# Fitting a helical minibinder to ThiS

How can a binder grip a surface with few large side chains to hold? This site on ThiS, a sulfur carrier protein from an Actinomycetes bacterium, is rich in glycine, alanine and valine, with a few charged residues among its strands and loops. A partner must cover small nonpolar groups while accommodating exposed backbone that would otherwise hydrogen-bond to water.

Target sequence: MIEIALNGAWVSSSAMNVAEFVRERSLPQAGVAVAVNGSVIPKSEWVSTALRSSDRIEIVTAAAGG

Starting design, an 86-residue minibinder: SRELERRIMRFIEDFIDELDDLLLEARRRPDARPLIDEAEDMYDDYVRELRRQVRGGTEELFESVKRTLRAIYRLYRRSLEKLAAA

Structure prediction before any mutation:
């Protein structure tokens, strides 16, 4: 388990990469933007982008509140 | 309310102009191509999804739209700035 700051709140995760983290969060399939430590990670690079404890992830989705 | 729907759409149009300006500047850098492509896809997805929801426009939707679009802009601006500093 590692500790990740998700949108400014600390969470525990067992995800090893961004793709696993997105799946763990059950996020929408389309319209999801993910940044790790201030750098947006294109969807094609999610599976190859490793996560480490203390990483800061920001996630923005296209779903407008619903 | 139809007045809120109009205000939401206007805010989106103004935001699109700001995002386009950001992406246009980034096109000068060949290494920014993947980020530009991702930003355009995300923006297209968001506008398409929002058009489906705006029919019942509310203050809650308007606040959500403002928050989301500002977050999108900030993410891509920071990422482009980091790329330029590298």

All structures and binding changes described here were computed, not observed in experiments. Each variant was made from the working design, the highest-ranking one up to that point, and compared with it. Edits always refer to the binder, whose second and third helices faced the target.

## 1. Glu38→Trp/Met42→Trp

The double edit Glu38→Trp/Met42→Trp was predicted to destabilize the complex. Glu38 had rested against target Pro42, while Met42 lay across target Gly31, Val32, Ala33, Val60 and Thr61. The variant could not be placed reliably on the target. Two rigid indole rings may have been too bulky, though neither was tested alone.

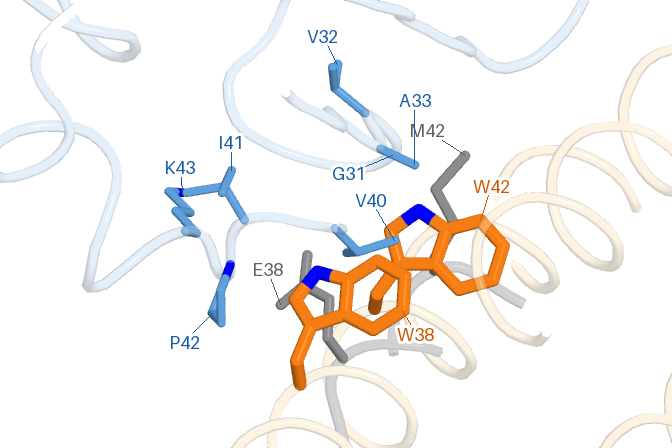
Glu38→Trp/Met42→Trp near target Gly31 to Ala33 and Val40 to Lys43, with old side chains in gray, new ones in orange and target residues in blue. In every panel, a dashed line is a polar contact in that particular model; the text counts only contacts that most of the models share.

## 2. Arg78→Lys

Arg78→Lys left predicted affinity essentially unchanged. Lysine kept the third helix's salt bridge to target Glu58, suggesting that arginine's guanidinium group offered nothing special here. Arg78 stayed.

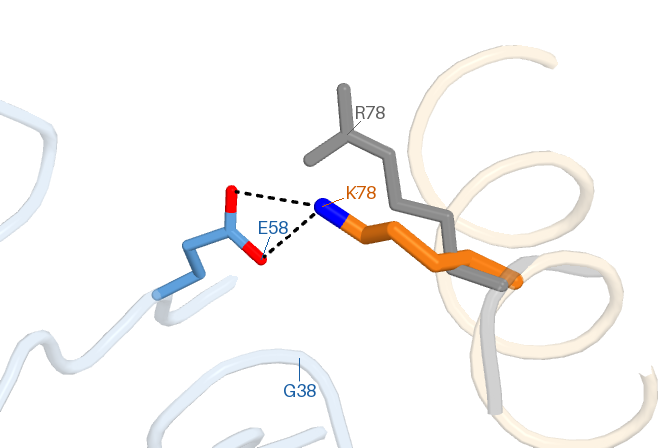
Arg78→Lys beside target Gly38 and Glu58.

## 3. Tyr46→Gln

With Tyr46→Gln, the design ranked about the same. Glutamine met target Ala62 from the second helix just as tyrosine had, so this small contact apparently needed no aromatic ring. The edit was not kept.

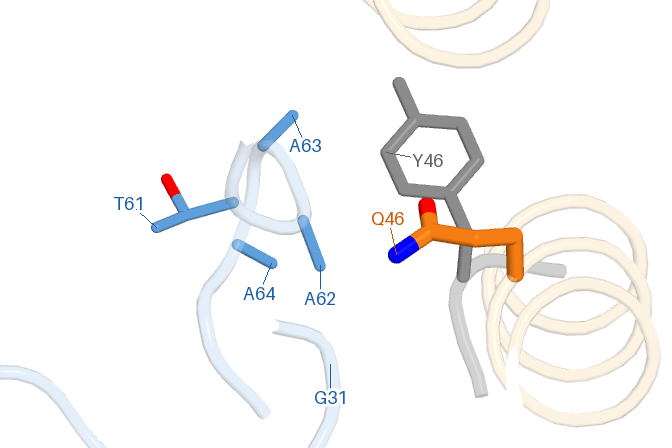
Tyr46→Gln near target Gly31 and Thr61 to Ala64.

## 4. Arg78→Glu

Arg78→Glu brought no clear predicted gain or loss. The salt bridge gave way to two neighboring negative charges, Glu78 and target Glu58, while binder Gln53 picked up a contact with target Ala64. Water may have screened the charges, or the new contact may have compensated. Arginine was retained.

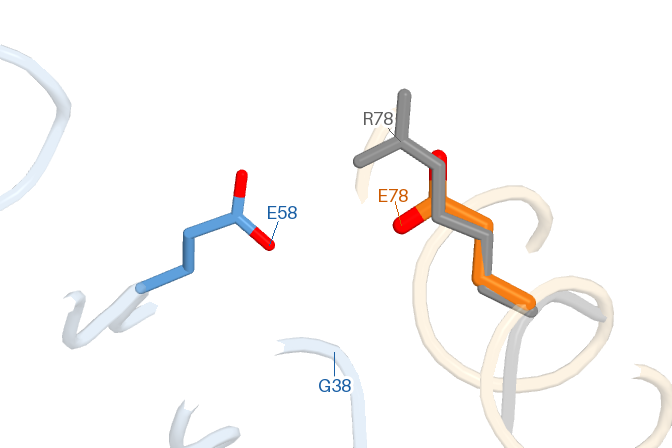
Arg78→Glu with target Gly38 and Glu58.

## 5. Ser79→Asn

Ser79→Asn was expected to reduce affinity and was discarded. From the third helix, serine had nestled against target Ser39 and Val40 and hydrogen-bonded to the latter's backbone. With asparagine, the binding arrangement became uncertain. A hydrogen bond at such close quarters probably suited a small hydroxyl better than a larger amide.

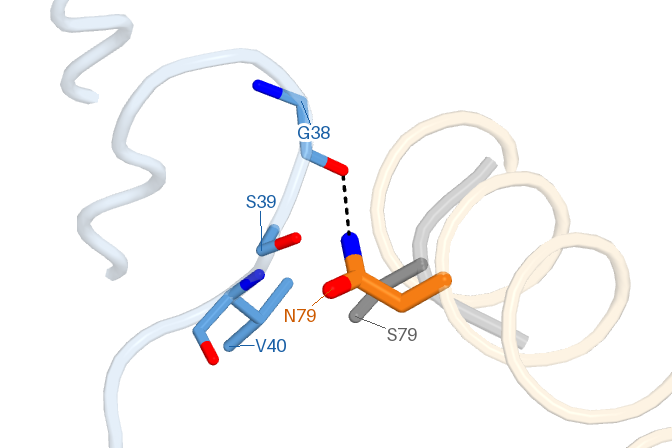
Ser79→Asn beside target Gly38, Ser39 and Val40.

## 6. Glu49→Leu

Predicted binding held steady after Glu49→Leu. Glutamate, on the second helix, had leaned on target Ala62, whereas leucine only grazed target Ala30, Gly31 and Ala62. A hydrophobic group presumably earns little unless it is buried. Glu49 remained.

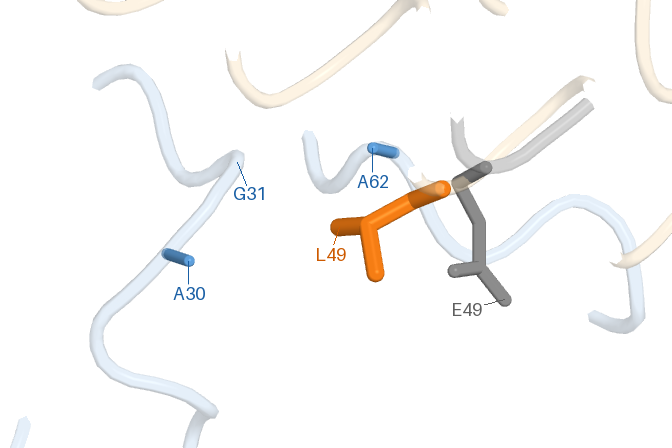
Glu49→Leu near target Ala30, Gly31 and Ala62.

## 7. Ile72→Asn

The Ile72→Asn variant ranked level with the working design and was not adopted. Isoleucine, on the third helix, had covered target Val60, but asparagine merely brushed that residue and target Ala33. Meanwhile, binder Gln53 formed hydrogen bonds to the backbone of target Ala62 and Ala64, possibly offsetting the looser packing.

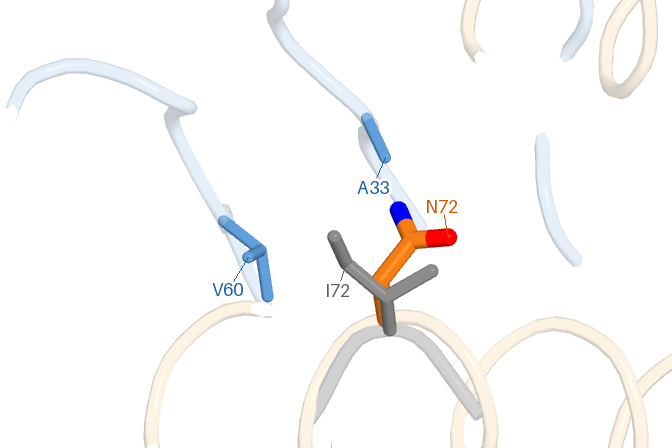
Ile72→Asn facing target Ala33 and Val60.

## 8. Ser79→Asp/Lys82→Met

Together, Ser79→Asp/Lys82→Met gave a predicted loss. Ser79 had hydrogen-bonded to the backbone of target Val40, and nearby Lys82 to target Ser39 and the backbone of Asn37. No dependable complex emerged for the variant. Neither ionized aspartate nor methionine can donate a side-chain hydrogen bond, a plausible explanation, although their separate effects were unknown.

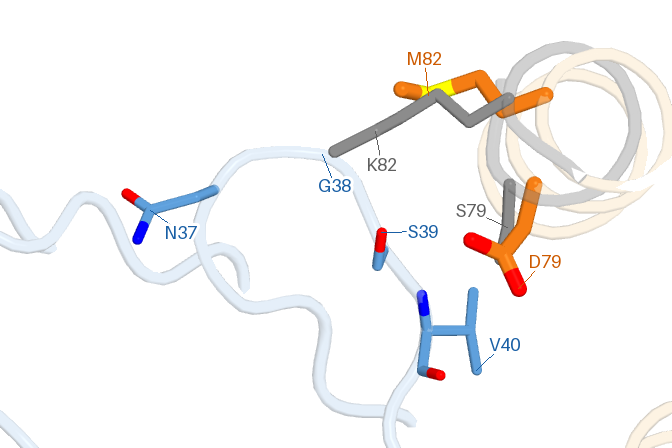
Ser79→Asp/Lys82→Met along target Asn37 to Val40.

## 9. Glu38→Asp

Glu38→Asp was predicted to strengthen binding, and this variant became the working design. Aspartate preserved the contact with target Pro42 and added a hydrogen bond to the backbone of target Lys43. Being one methylene shorter, it probably held its carboxylate at a better distance to accept that bond.

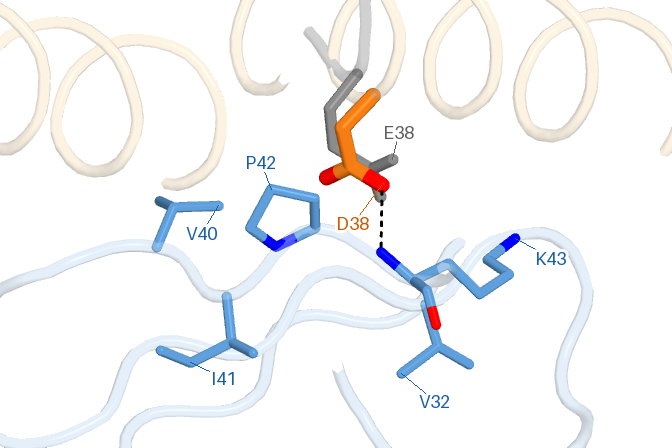
Glu38→Asp near target Val32 and Val40 to Lys43.

## 10. Ala39→Gly

The Ala39→Gly variant ranked lower and was dropped. Neither residue made a persistent contact with the target. Elsewhere, binder Tyr76 lost target Ala33, while binder Tyr46 reached target Thr61 and binder Gln53 bonded to the backbone of target Ala62. These mixed shifts did not explain the result, but glycine may have loosened the second helix.

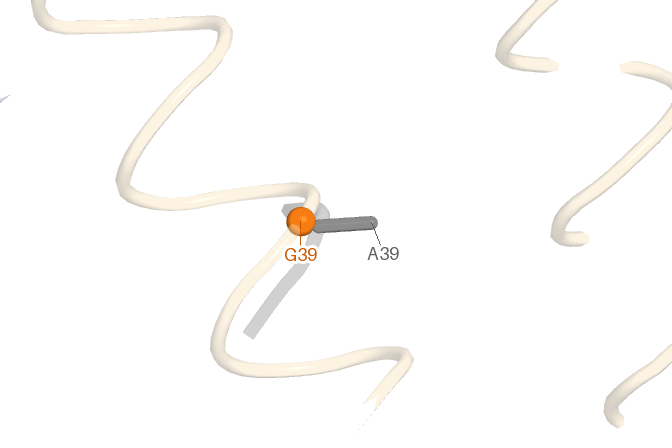
Ala39→Gly, with no target residue near enough to be drawn.

## 11. Tyr76→His

A predicted loss followed Tyr76→His, so tyrosine stayed. In the working design, its ring spanned target Ala33 and Val40 from the third helix, but histidine reached only Val40. Binder Asp45 and Glu49 also lost their contacts with target Ala30 and Ala62, respectively. The smaller, more polar ring probably covered this nonpolar patch less well.

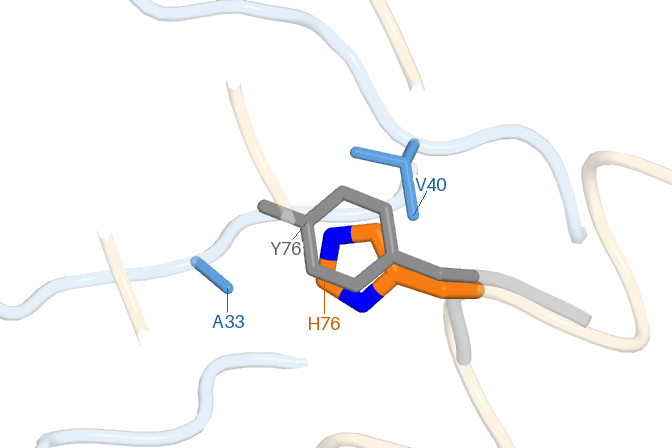
Tyr76→His against target Ala33 and Val40.

## 12. Met42→Arg/Arg78→Leu

Met42→Arg/Arg78→Leu was predicted to weaken binding. Arg42 traded methionine's packing over target Gly31 to Ala33 for a backbone hydrogen bond to target Val32 and a contact with target Lys43. Leu78 only skimmed target Gly38, leaving binder Arg74 to pair with target Glu58.

Binder Asp45 lost its hold on target Ala30 and Gly31, including a hydrogen bond, although binder Tyr46 and Thr68 gained contacts with target Gly31 and Val60, respectively. A charge may have been unwelcome on methionine's nonpolar patch, but either edit could have contributed, and both were discarded.

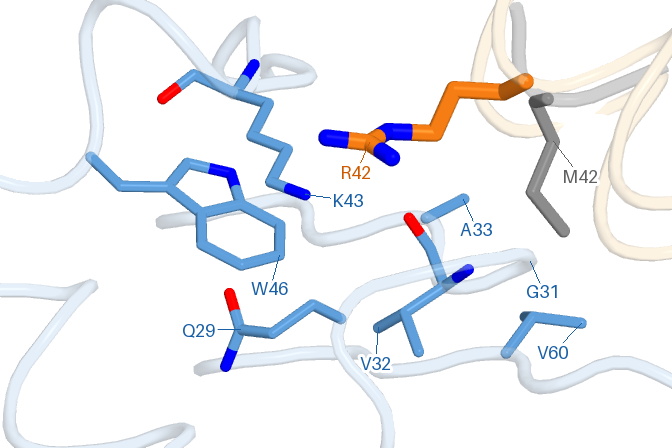
Met42→Arg among target Gln29, Gly31, Val32, Ala33, Lys43, Trp46 and Val60.

## 13. Arg78→Tyr

Arg78→Tyr was expected to reduce affinity and was set aside. Tyrosine lay against target Gly38 instead of pairing with target Glu58. Losing the salt bridge was unlikely to be the whole cause, since glutamate had been tolerated. This position may prefer a flexible, well-hydrated side chain to a rigid ring.

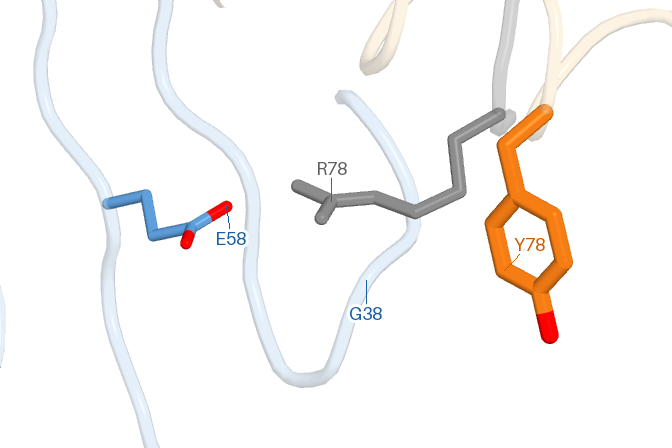
Arg78→Tyr beside target Gly38 and Glu58.

## 14. Leu35→Val

Leu35→Val was predicted to stabilize the complex and was carried forward. Valine touched target Val40, as leucine had. Further along the second helix, Asp38 gained a salt bridge to target Lys43 and Met42 regained target Val60 and Thr61, while Asp45 and Glu49 slipped from target Ala30 and Ala62, respectively. The shorter side chain may have let the helix settle more favorably.

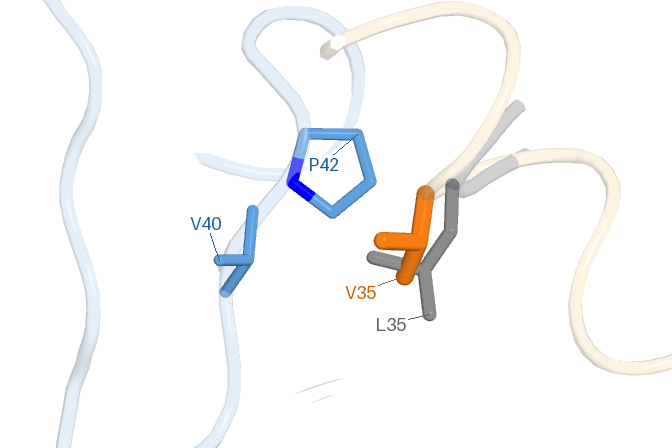
Leu35→Val near target Val40 and Pro42.

## 15. Gln53→Arg

Gln53→Arg made no appreciable difference to predicted binding. Glutamine, in a binder loop, had contacted target Ala64, whereas arginine made only glancing contact with target Ala64 and Gly65. These residues offered no charged side chain as a partner, and Gln53 was retained.

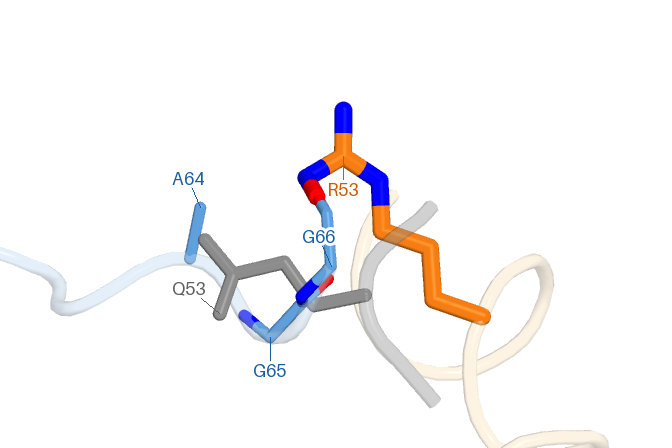
Gln53→Arg by target Ala64, Gly65 and Gly66.

## 16. Tyr46→Phe/Leu50→Trp

Tyr46→Phe/Leu50→Trp was expected to enhance affinity, and both edits entered the working design. Phenylalanine kept tyrosine's contact with target Ala62. Trp50 gave up leucine's contact with target Ala64 and found no lasting replacement, while binder Glu49 gained target Ala63. The contacts did not clearly account for the result, and neither edit could be credited alone.

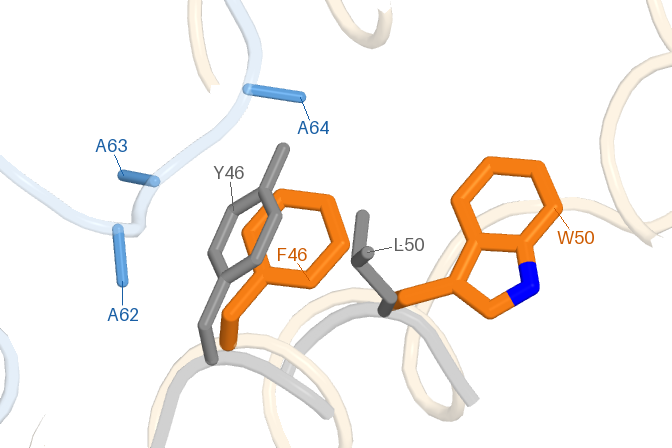
Tyr46→Phe/Leu50→Trp near target Ala62, Ala63 and Ala64.

## 17. Val54→Ala

After Val54→Ala, the ranking was much the same, and valine stayed. This loop position had no sustained target contact with either residue. Binder Glu49 lost target Ala63, suggesting that this contact contributed little by itself.

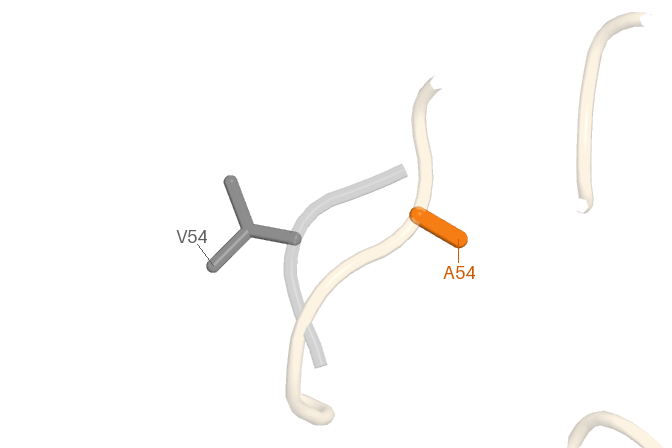
Val54→Ala, with no target residue within drawing range.

## 18. Ser64→Glu/Leu75→Ile

The pair Ser64→Glu/Leu75→Ile was predicted to be neutral and was not retained. On the third helix, Glu64 exchanged serine's hydrogen bond to the backbone of target Gly65 for contact with target Ala64. Ile75 kept leucine's contacts with target Ala33, Ala35 and Glu58 but lost Val40. Either both changes mattered little or their effects canceled.

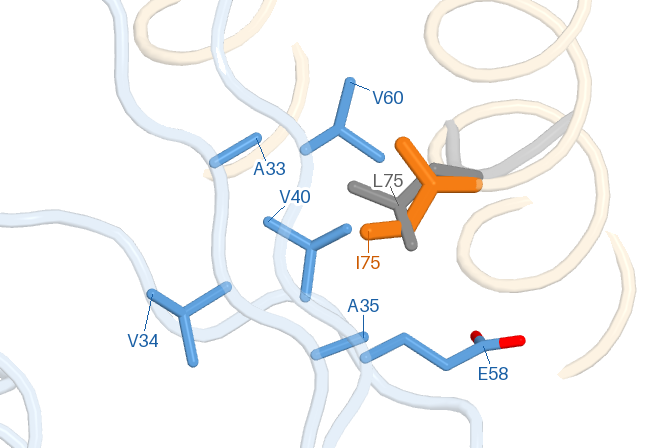
Leu75→Ile facing target Ala33 to Ala35, Val40, Glu58 and Val60.

## 19. Pro34→Ala/Phe46→Leu

Pro34→Ala/Phe46→Leu produced a large predicted loss. Ala34 settled against target Pro42, where proline had only brushed target Pro42 and Glu45, and Leu46 still met target Ala62. However, binder Met42 lost target Val60, Thr61 and Ala62, while binder Ile72 gained Val60.

The second helix may have shifted, undoing part of methionine's packing. The edits could not be separated, and the earlier tolerance of glutamine at position 46 cautioned against simply blaming the missing ring. Neither was kept.

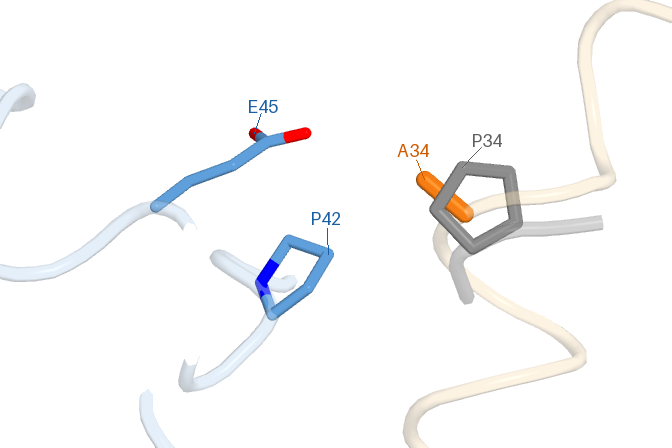
Pro34→Ala beside target Pro42 and Glu45.

## The resulting design

The best design was variant 16, carrying Leu35→Val/Glu38→Asp/Tyr46→Phe/Leu50→Trp. It ranked far higher than the starting design, and its interface was predicted with confidence.

Final sequence: SRELERRIMRFIEDFIDELDDLLLEARRRPDARPVIDDAEDMYDDFVREWRRQVRGGTEELFESVKRTLRAIYRLYRRSLEKLAAA

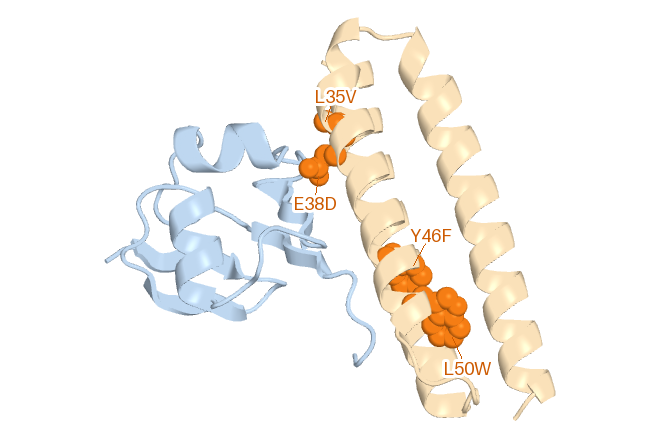
The whole final complex, with the target in pale blue, the binder in pale orange and side chains that differ from the start as orange spheres.

## What this target wants

The predictions favored nonpolar cover over the target's strands. Flexible binder Met42 stretched across target Gly31 to Ala33 and Val60 to Ala62, while binder Leu75 and the large ring of Tyr76 covered target Ala33 and Val40. A compact binder Val35 suited the contact with target Val40. Binder Phe46 and Trp50 were favored as a pair, for unclear reasons.

Around that center, the modelled interface relied on well-placed polar groups. The short acid of binder Asp38 engaged both the backbone and the charge of target Lys43. Binder Ser79 supplied a small hydroxyl to the backbone of target Val40, and binder Lys82 bonded to target Asn37 and Ser39. Binder Asp45 met the backbone of target Gly31, though it was never varied. Position 78 of the binder accepted flexible side chains of either charge, and the single edits tried at binder positions 49, 53, 54 and 72 changed little.

In the binder, the predictions argued against glycine at 39, histidine at 76, tyrosine at 78 and asparagine at 79. They also disfavored tryptophans at 38 and 42, Arg42 with Leu78, Asp79 with Met82, and especially Ala34 with Leu46, each judged only as a pair. Overall, they favored preserving the packing around binder Met42 and the hydrogen bonds to target backbone, with shorter side chains at binder positions 35 and 38.